The target is a bacterial YCII-related domain-containing protein.

Target sequence: MQYLLLCCFDEERWANLPESRRDEIMRQYGAWKQEITQSGQYRAGAKLQPTSSATTIRARHGKPTLTDGPFAETKEQLGGYHLIECQDLDEALAVARRIPTLDAGGVIEVRPLDPTM

Starting nanobody, numbered sequentially along the chain: QVQLVESGGGLVQPRGSLRLSCAASGFTVSSVITSWYRQAPGKEREMVSTIYKSGRSLNYSDSVKGRFTISRDNAKNTVYLHMNSLKPEDTAVYYCNAFTRKIDPWGQGTQVTVSS

Folding the sequences together gives this model.
């Protein structure tokens, strides 16, 4: 079964970390990705550019409209994603709980894919 | 009461072998994800190997690949770490952990010392 890991963080909090701390976290993140690639669980993923590069499309009165920025105005914003193949939610959580951004106030949403899509 | 108890550690010569045991009580080892970790003096604990509910397994460090094997015996409700070709850098306290959404027990650890 496939799971999407939605990796979220507070961009301001992240920017305020010492550069050496951010570099260490990103190195650890690379090691994590290598582990799950080696295990055969990794399928796809990407780091996203900051929310300042986002464009949101909504329909208003049946017409698409565009606004700058992300659709959600939350403290933690989506910064990346990973698609993984796991037997069940317990396995997906075991993989996700080792993502190093959790130690710096990041949050991860683990969502199973709908197999009918 | 869920519990894990490690055993089988000891002093061993380089290139020697050990089998560590992780005996579970209060749950079945086939219903959880079991991992071996190690912690050398002055270092952070690191994950060594995992066996999933399906029996699929992996090793996390290139330094242990081909040398360590994780296995599970459902009849004995025990998970093993088979360590071969041991090196002084394998010296550490070895811990087992079982994981599900509901439980996350750890064992007490067993010392492995590889002499020179």
């Amino acid at each position: 079964m496939q799971y999407l890991l939605l990796c979220c963080f507070d961009e301001e909090r992240w920017a305020n970390l010492p550069e050496s701390r951010r570099d260490e976290i990103m190195r650890q993140y690379g090691a994590w990705k290598q582990e799950i690639t080696q295990s055969g669980q990794y399928r796809a993923g990407a780091k996203l550019q900051p929310t300042s590069s986002a464009t949101t499309i909504r329909a208003r009165h049946g017409k698409p409209t565009l606004t700058d920025g992300p659709f959600a105005e939350t403290k933690e914003q989506l910064g990346g994603y990973h698609l993984i193949e796991c037997q069940d939610l317990d396995e997906a959580l075991a993989v996700a709980r080792r993502i190093p951004t959790l130690d710096a106030g990041g949050v991860i949403e683990v969502r199973p894919l709908d197999p009918t899509m | 009461q869920v519990q894990l108890v490690e055993s089988g550690g000891g002093l061993v010569q380089p290139r020697g072998s050990l089998r560590l045991s992780c005996a579970a009580s209060g749950f079945t080892v086939s219903s959880v994800i079991t991992s071996w970790y190690r912690q050398a003096p002055g270092k952070e604990r690191e994950m060594v190997s995992t066996i999933y509910k399906s029996g699929r397994s992996l090793n996390y460090s290139d330094s242990v690949k081909g040398r360590f094997t994780i296995s599970r015996d459902n009849a004995k409700n025990t998970v093993y770490l088979h360590m071969n070709s041991l090196k002084p850098e394998d010296t550490a306290v070895y811990y087992c952990n079982a994981f599900t959404r509901k439980i996350d027990p750890w064992g007490q650890g067993t010392q492995v010392t590889v002499s020179s």

All structures and mutation effects here come from computation and interface scoring, not from experiments.

### Mutant 1: R56->K + R101->Y

In CDR2, R56 hydrogen-bonds to the backbone of target S39. In CDR3, R101 lies against target L89 and L93 while its backbone bonds to target D90. The pair is predicted to bind far worse than the start, which remains the working design. No reliable pose emerges, and neither mutation can be blamed alone.

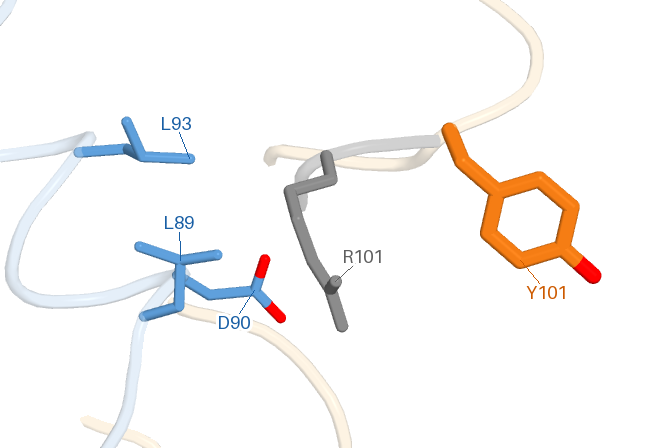
R101->Y overlaid on the earlier pose, with the old side chain gray, the new one orange, and target L89, D90 and L93 blue. Each close-up shows one of several predicted models, with close polar atoms joined by dashes; the text follows the consensus of the predictions, so the two can differ.

### Mutant 2: R56->Y + N97->Y

R56 bonds to the target S39 backbone, and N97 in CDR3 hydrogen-bonds to target R97. These mutations are expected to hurt badly. The binder cannot be placed with confidence, perhaps because bulky rings fit poorly at one or both polar contacts.

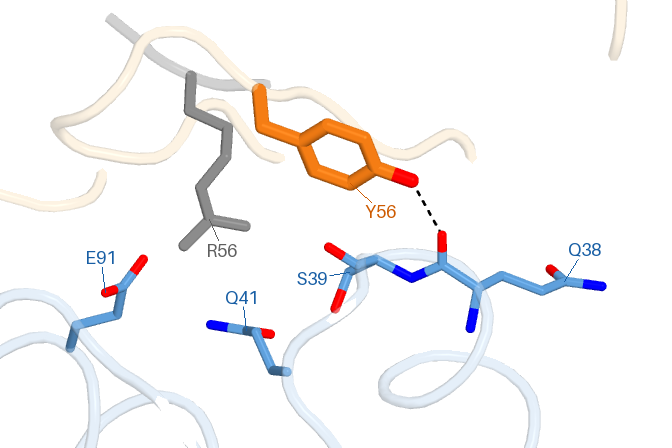
R56->Y with target Q38, S39, Q41 and E91.

### Mutant 3: S31->E + L58->I

S31 in CDR1 has no stable target contact, while L58 in CDR2 rests on target S39. This mutant is far superior by the score and becomes the working design.

E31 also lacks a steady partner, and I58 only grazes target S39. Elsewhere, binder Y52 gains packing against target Q41 and V95, and the K53 backbone bonds to target E91. Binder R56 and Y60 lose their contacts with target S39 and E35, respectively. The benefit may come indirectly from a better-seated CDR2, though neither mutation is tested alone.

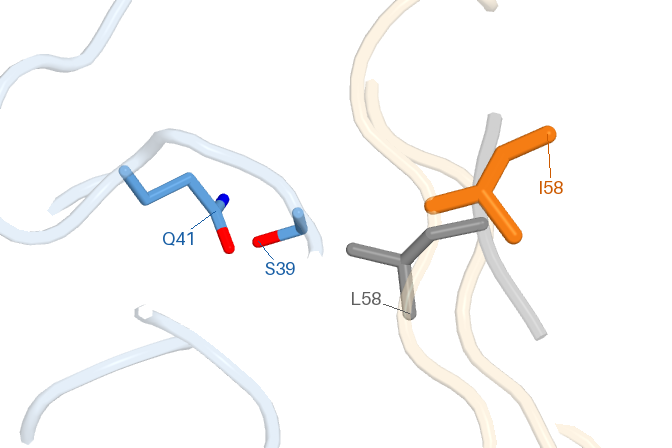
L58->I with target S39 and Q41.

### Mutant 4: Y52->S

Y52 in CDR2 sits against target Q41, E91 and V95. Serine is predicted to impair binding severely. The model finds no dependable pose, suggesting that the large ring helps seat the loop.

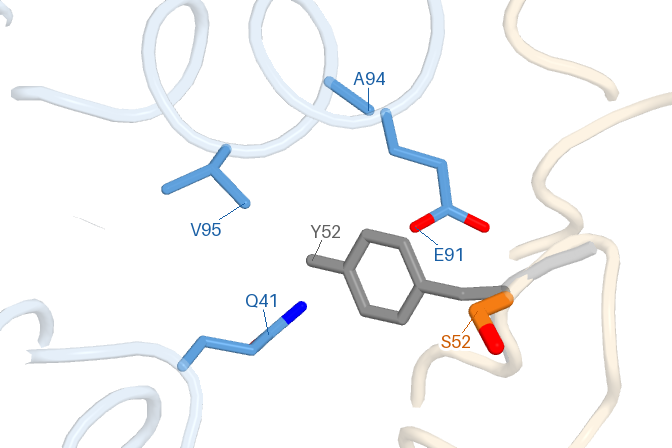
Y52->S overlaid on the earlier pose, with target Q41, E91, A94 and V95.

### Mutant 5: F99->Y + R101->I

F99 in CDR3 covers L93, A94 and R97 on a target helix. R101 touches target L89 and L93 and holds target D90 through a salt bridge and a backbone hydrogen bond. By the score, the result is inferior to the working design.

Y99 keeps the same neighbors. I101 retains the backbone bond and target L93 but loses target L89 and the salt bridge, a plausible cost. Binder D62 also loses a hydrogen bond to target Q34.

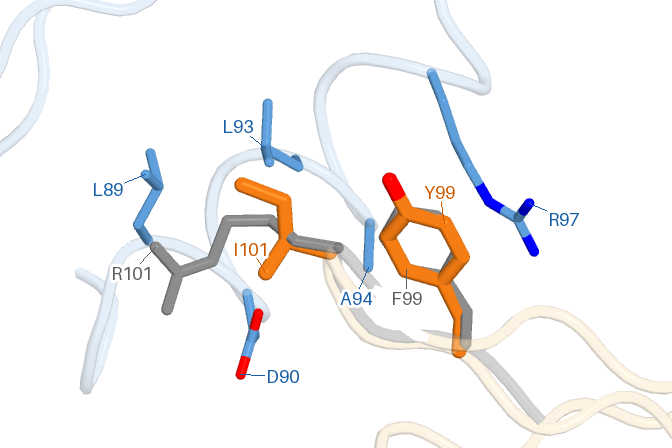
F99->Y + R101->I with target L89, D90, L93, A94 and R97.

### Mutant 6: N59->H

N59 in CDR2 hydrogen-bonds to target S39 and Q41. Histidine here is expected to hurt. It instead touches target E35 and bonds to target Q38, while binder D62 loses its bond to target Q34 and R101 its salt bridge to target D90. The smaller amide probably matches the original partners better.

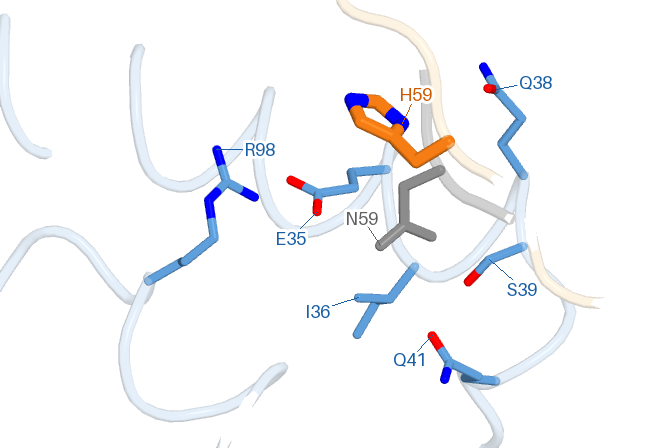
N59->H with target E35, Q38, S39 and Q41.

### Mutant 7: I33->V + T100->S

I33 in CDR1 contacts target D90, E91 and A94, and T100 in CDR3 also meets target D90. Trimming a methyl group from each is predicted to improve binding, and both mutations are carried forward.

V33 keeps target E91 and A94, and S100 stays on target D90. No new contact explains the gain, although less crowding around that aspartate is possible.

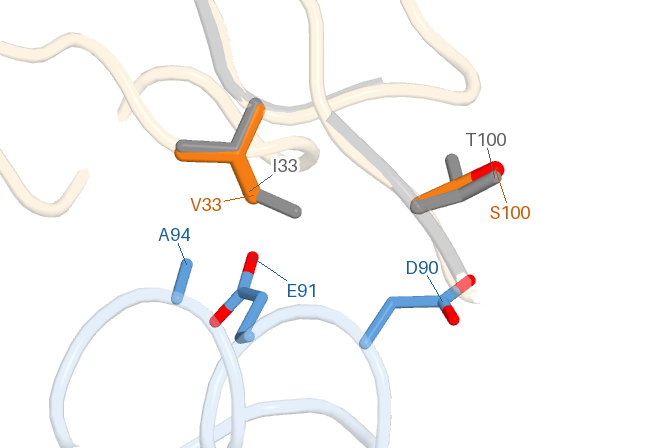
I33->V + T100->S with target D90, E91 and A94.

### Mutant 8: S57->I

S57 in CDR2 leans on Q41 in a target loop. The mutant is predicted to bind better, so I57 joins the working design. Its partner is unchanged, but the larger, branched side chain probably covers more of the glutamine.

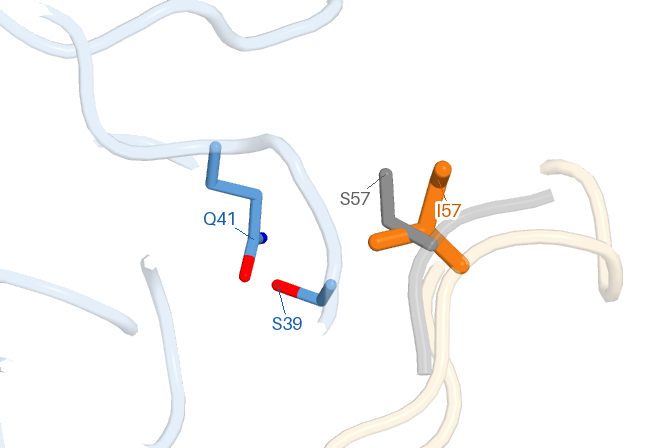
S57->I with target S39 and Q41.

### Mutant 9: F99->L + S100->N

F99 spans target L93, A94 and R97, and S100 touches target D90. Together the mutations are expected to hurt.

N100 stays on target D90, but L99 no longer reaches target L93, and binder R101 loses packing against both. A new bond from N59 to target R98 apparently cannot offset the thinner coverage of the helix.

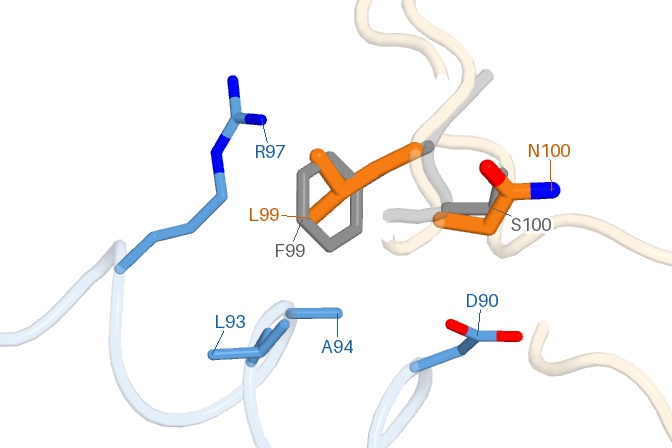
F99->L + S100->N with target D90, L93, A94 and R97.

### Mutant 10: Y52->K

Lysine replaces the ring that contacts target Q41, E91 and V95. Predicted binding is far worse.

K52 keeps only target E91, without forming a salt bridge. Binder K53 loses packing on that glutamate, and N59 trades its bond to target Q41 for contacts with target E35. Broad packing seems to matter more here than positive charge.

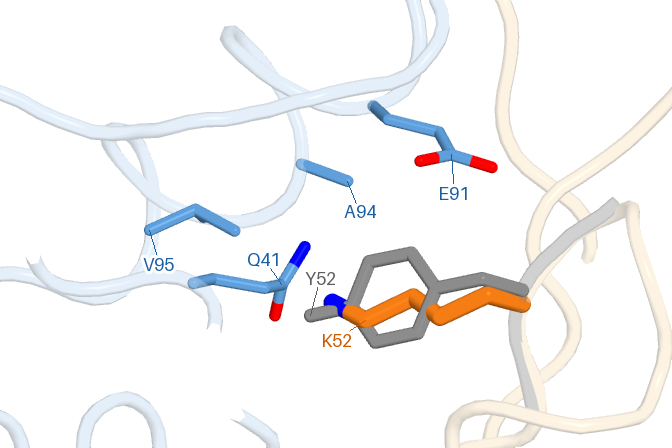
Y52->K with target Q41, E91, A94 and V95.

### Mutant 11: N97->V

Binder N97 hydrogen-bonds to target R97. Valine is inferior by the score. It makes no lasting target contact, and its side chain cannot hydrogen-bond, which likely accounts for the drop.

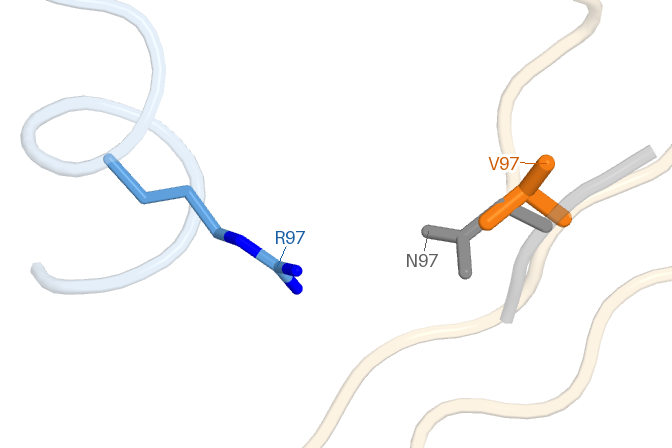
Binder N97->V with target R97.

### Mutant 12: K53->S + S54->N

K53 in CDR2 lies against target D88, D90 and E91, forming salt bridges to both aspartates and a backbone bond to the glutamate. S54 only brushes target Q87 and E91. The change is predicted to impair binding.

Both new residues merely skim target Q87, and binder S100 loses target D90. Removing the positive charge from this acidic patch is the likeliest cause.

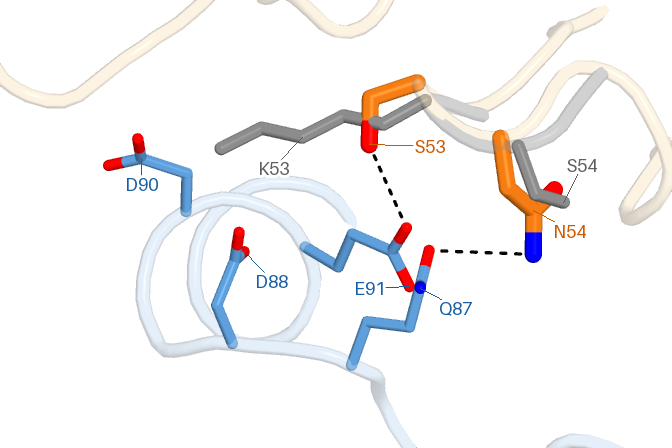
K53->S + S54->N with target Q87, D88, D90 and E91.

### Mutant 13: S54->F

S54, in marginal contact with target Q87 and E91, now changes alone. Phenylalanine is expected to hurt. The ring settles against target Q87 and binder N59 gains a bond to target R98, so the contacts do not explain the decline.

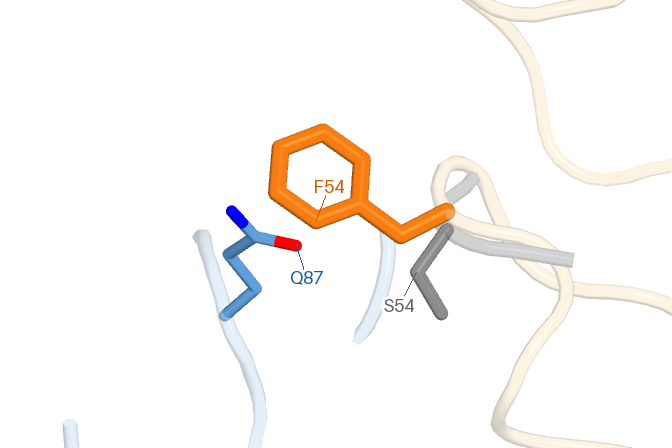
S54->F with target Q87.

### Mutant 14: I57->L + R101->S

I57 rests on target Q41. R101 runs along target L89, D90 and L93, with its salt bridge and backbone bond to the aspartate. This combination is far inferior by the score.

L57 touches target S39 and Q41. S101 keeps the backbone bond and adds a hydrogen bond to target D90, but gives up the packing and salt bridge. Binder K53 also loses packing on target D88 and E91. These losses seem to outweigh new contacts by binder M47, Y52 and D62.

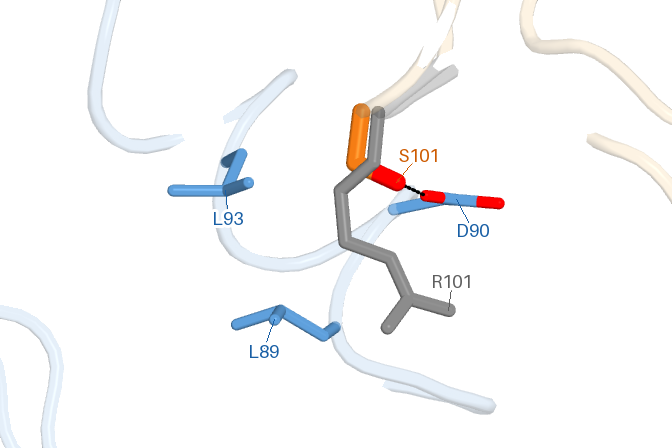
R101->S with target L89, D90 and L93.

### Mutant 15: I57->L + R101->L

The same residues change, I57 beside target Q41 and R101 beside target L89, D90 and L93. The mutant is predicted to bind worse than the working design, though by less than mutant 14.

L57 again touches target S39 and Q41. L101 keeps target L89, L93 and the backbone bond, without the salt bridge. Since the two mutants differ only at position 101, packing on those leucines probably softens the loss.

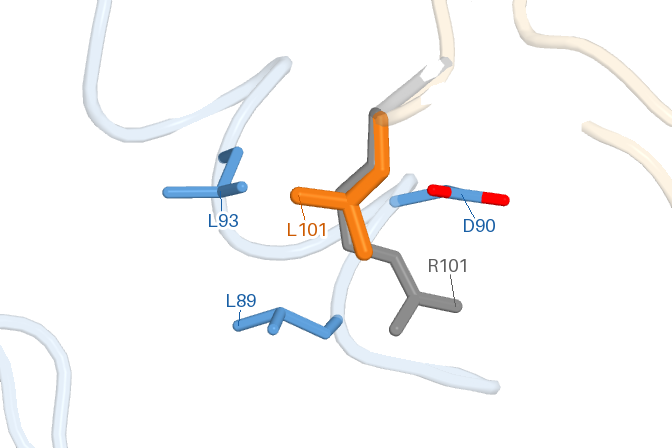
R101->L with target L89, D90 and L93.

### Mutant 16: V33->R + Y52->H

V33 contacts target E91 and A94, while Y52 contacts target Q41, E91 and V95. The pair is expected to hurt greatly.

R33 adds a salt bridge to target E91, but the pose shifts. H52 leaves target Q41 and V95 for target Q87 and D88, and binder K53 loses its salt bridge to the latter. The bulky arginine, the smaller ring or both may unseat CDR2.

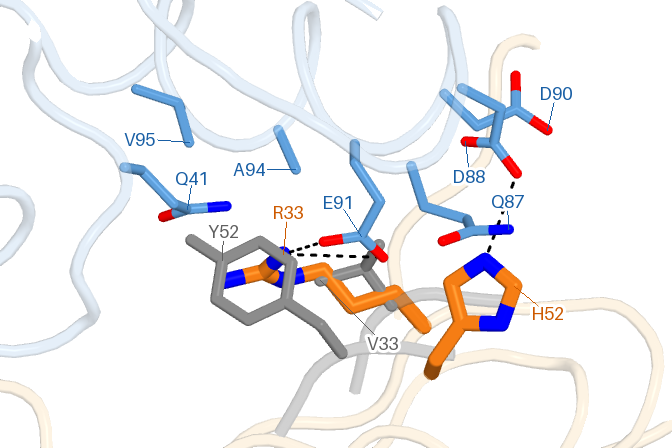
V33->R + Y52->H with target Q41, Q87, D88, E91, A94 and V95.

### Mutant 17: K53->R + S54->H

K53 engages target D88, D90 and E91, while S54 lightly touches target Q87 and E91. These mutations are predicted to impair binding sharply.

R53 retains only the salt bridge to target D88, H54 rests on target Q87, and S100 loses target D90. New hydrogen bonds from binder N59 and D62 do not compensate. Arginine may fit poorly despite its charge, or histidine may displace the loop.

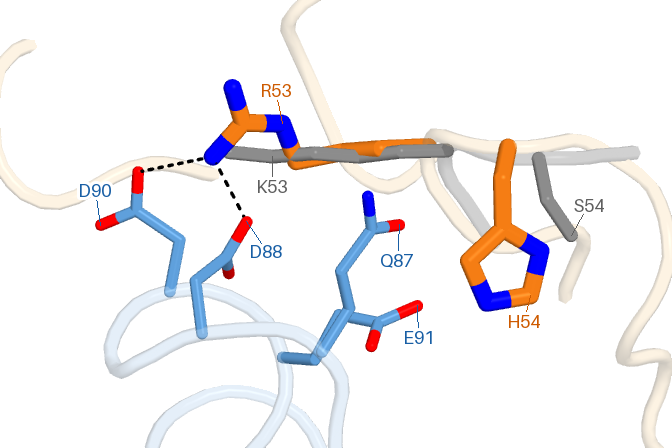
K53->R + S54->H with target Q87, D88, D90 and E91.

### What the predictions favor

The best design overall is mutant 8, carrying S31->E + I33->V + S57->I + L58->I + T100->S. It has a confidently modelled interface and is predicted to bind far better than the start.

Final sequence: QVQLVESGGGLVQPRGSLRLSCAASGFTVSEVVTSWYRQAPGKEREMVSTIYKSGRIINYSDSVKGRFTISRDNAKNTVYLHMNSLKPEDTAVYYCNAFSRKIDPWGQGTQVTVSS

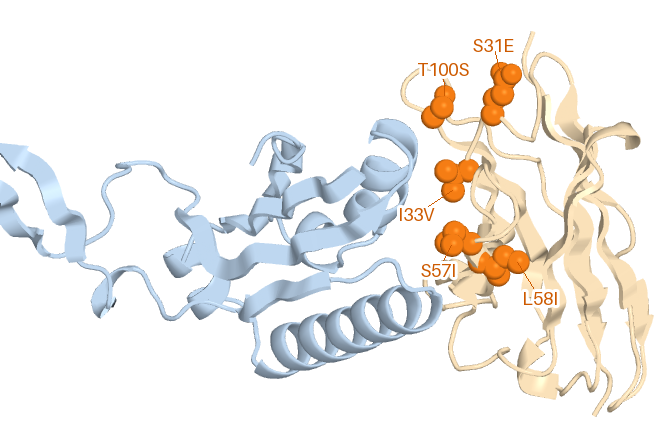
The final complex, with the target pale blue, the binder pale orange and side chains that differ from the start as orange spheres.

The predictions favor a binder that covers the target helix from L89 to R98 and complements the nearby charges. That means aromatic Y52 against target Q41, E91 and V95, and F99 across target L93, A94 and R97. Binder K53 pairs with target D88 and D90, while R101 supplies both positive charge and a long packing surface. The amides of binder N59 and N97 provide hydrogen bonds, and D104 forms a salt bridge with target R97.

Around this core, the predictions prefer isoleucine at binder position 57, the compact pair V33 and S100, and E31 together with I58. They argue against replacing Y52, either asparagine or the two basic residues, and against enlarging S54, even when the substitution adds a contact.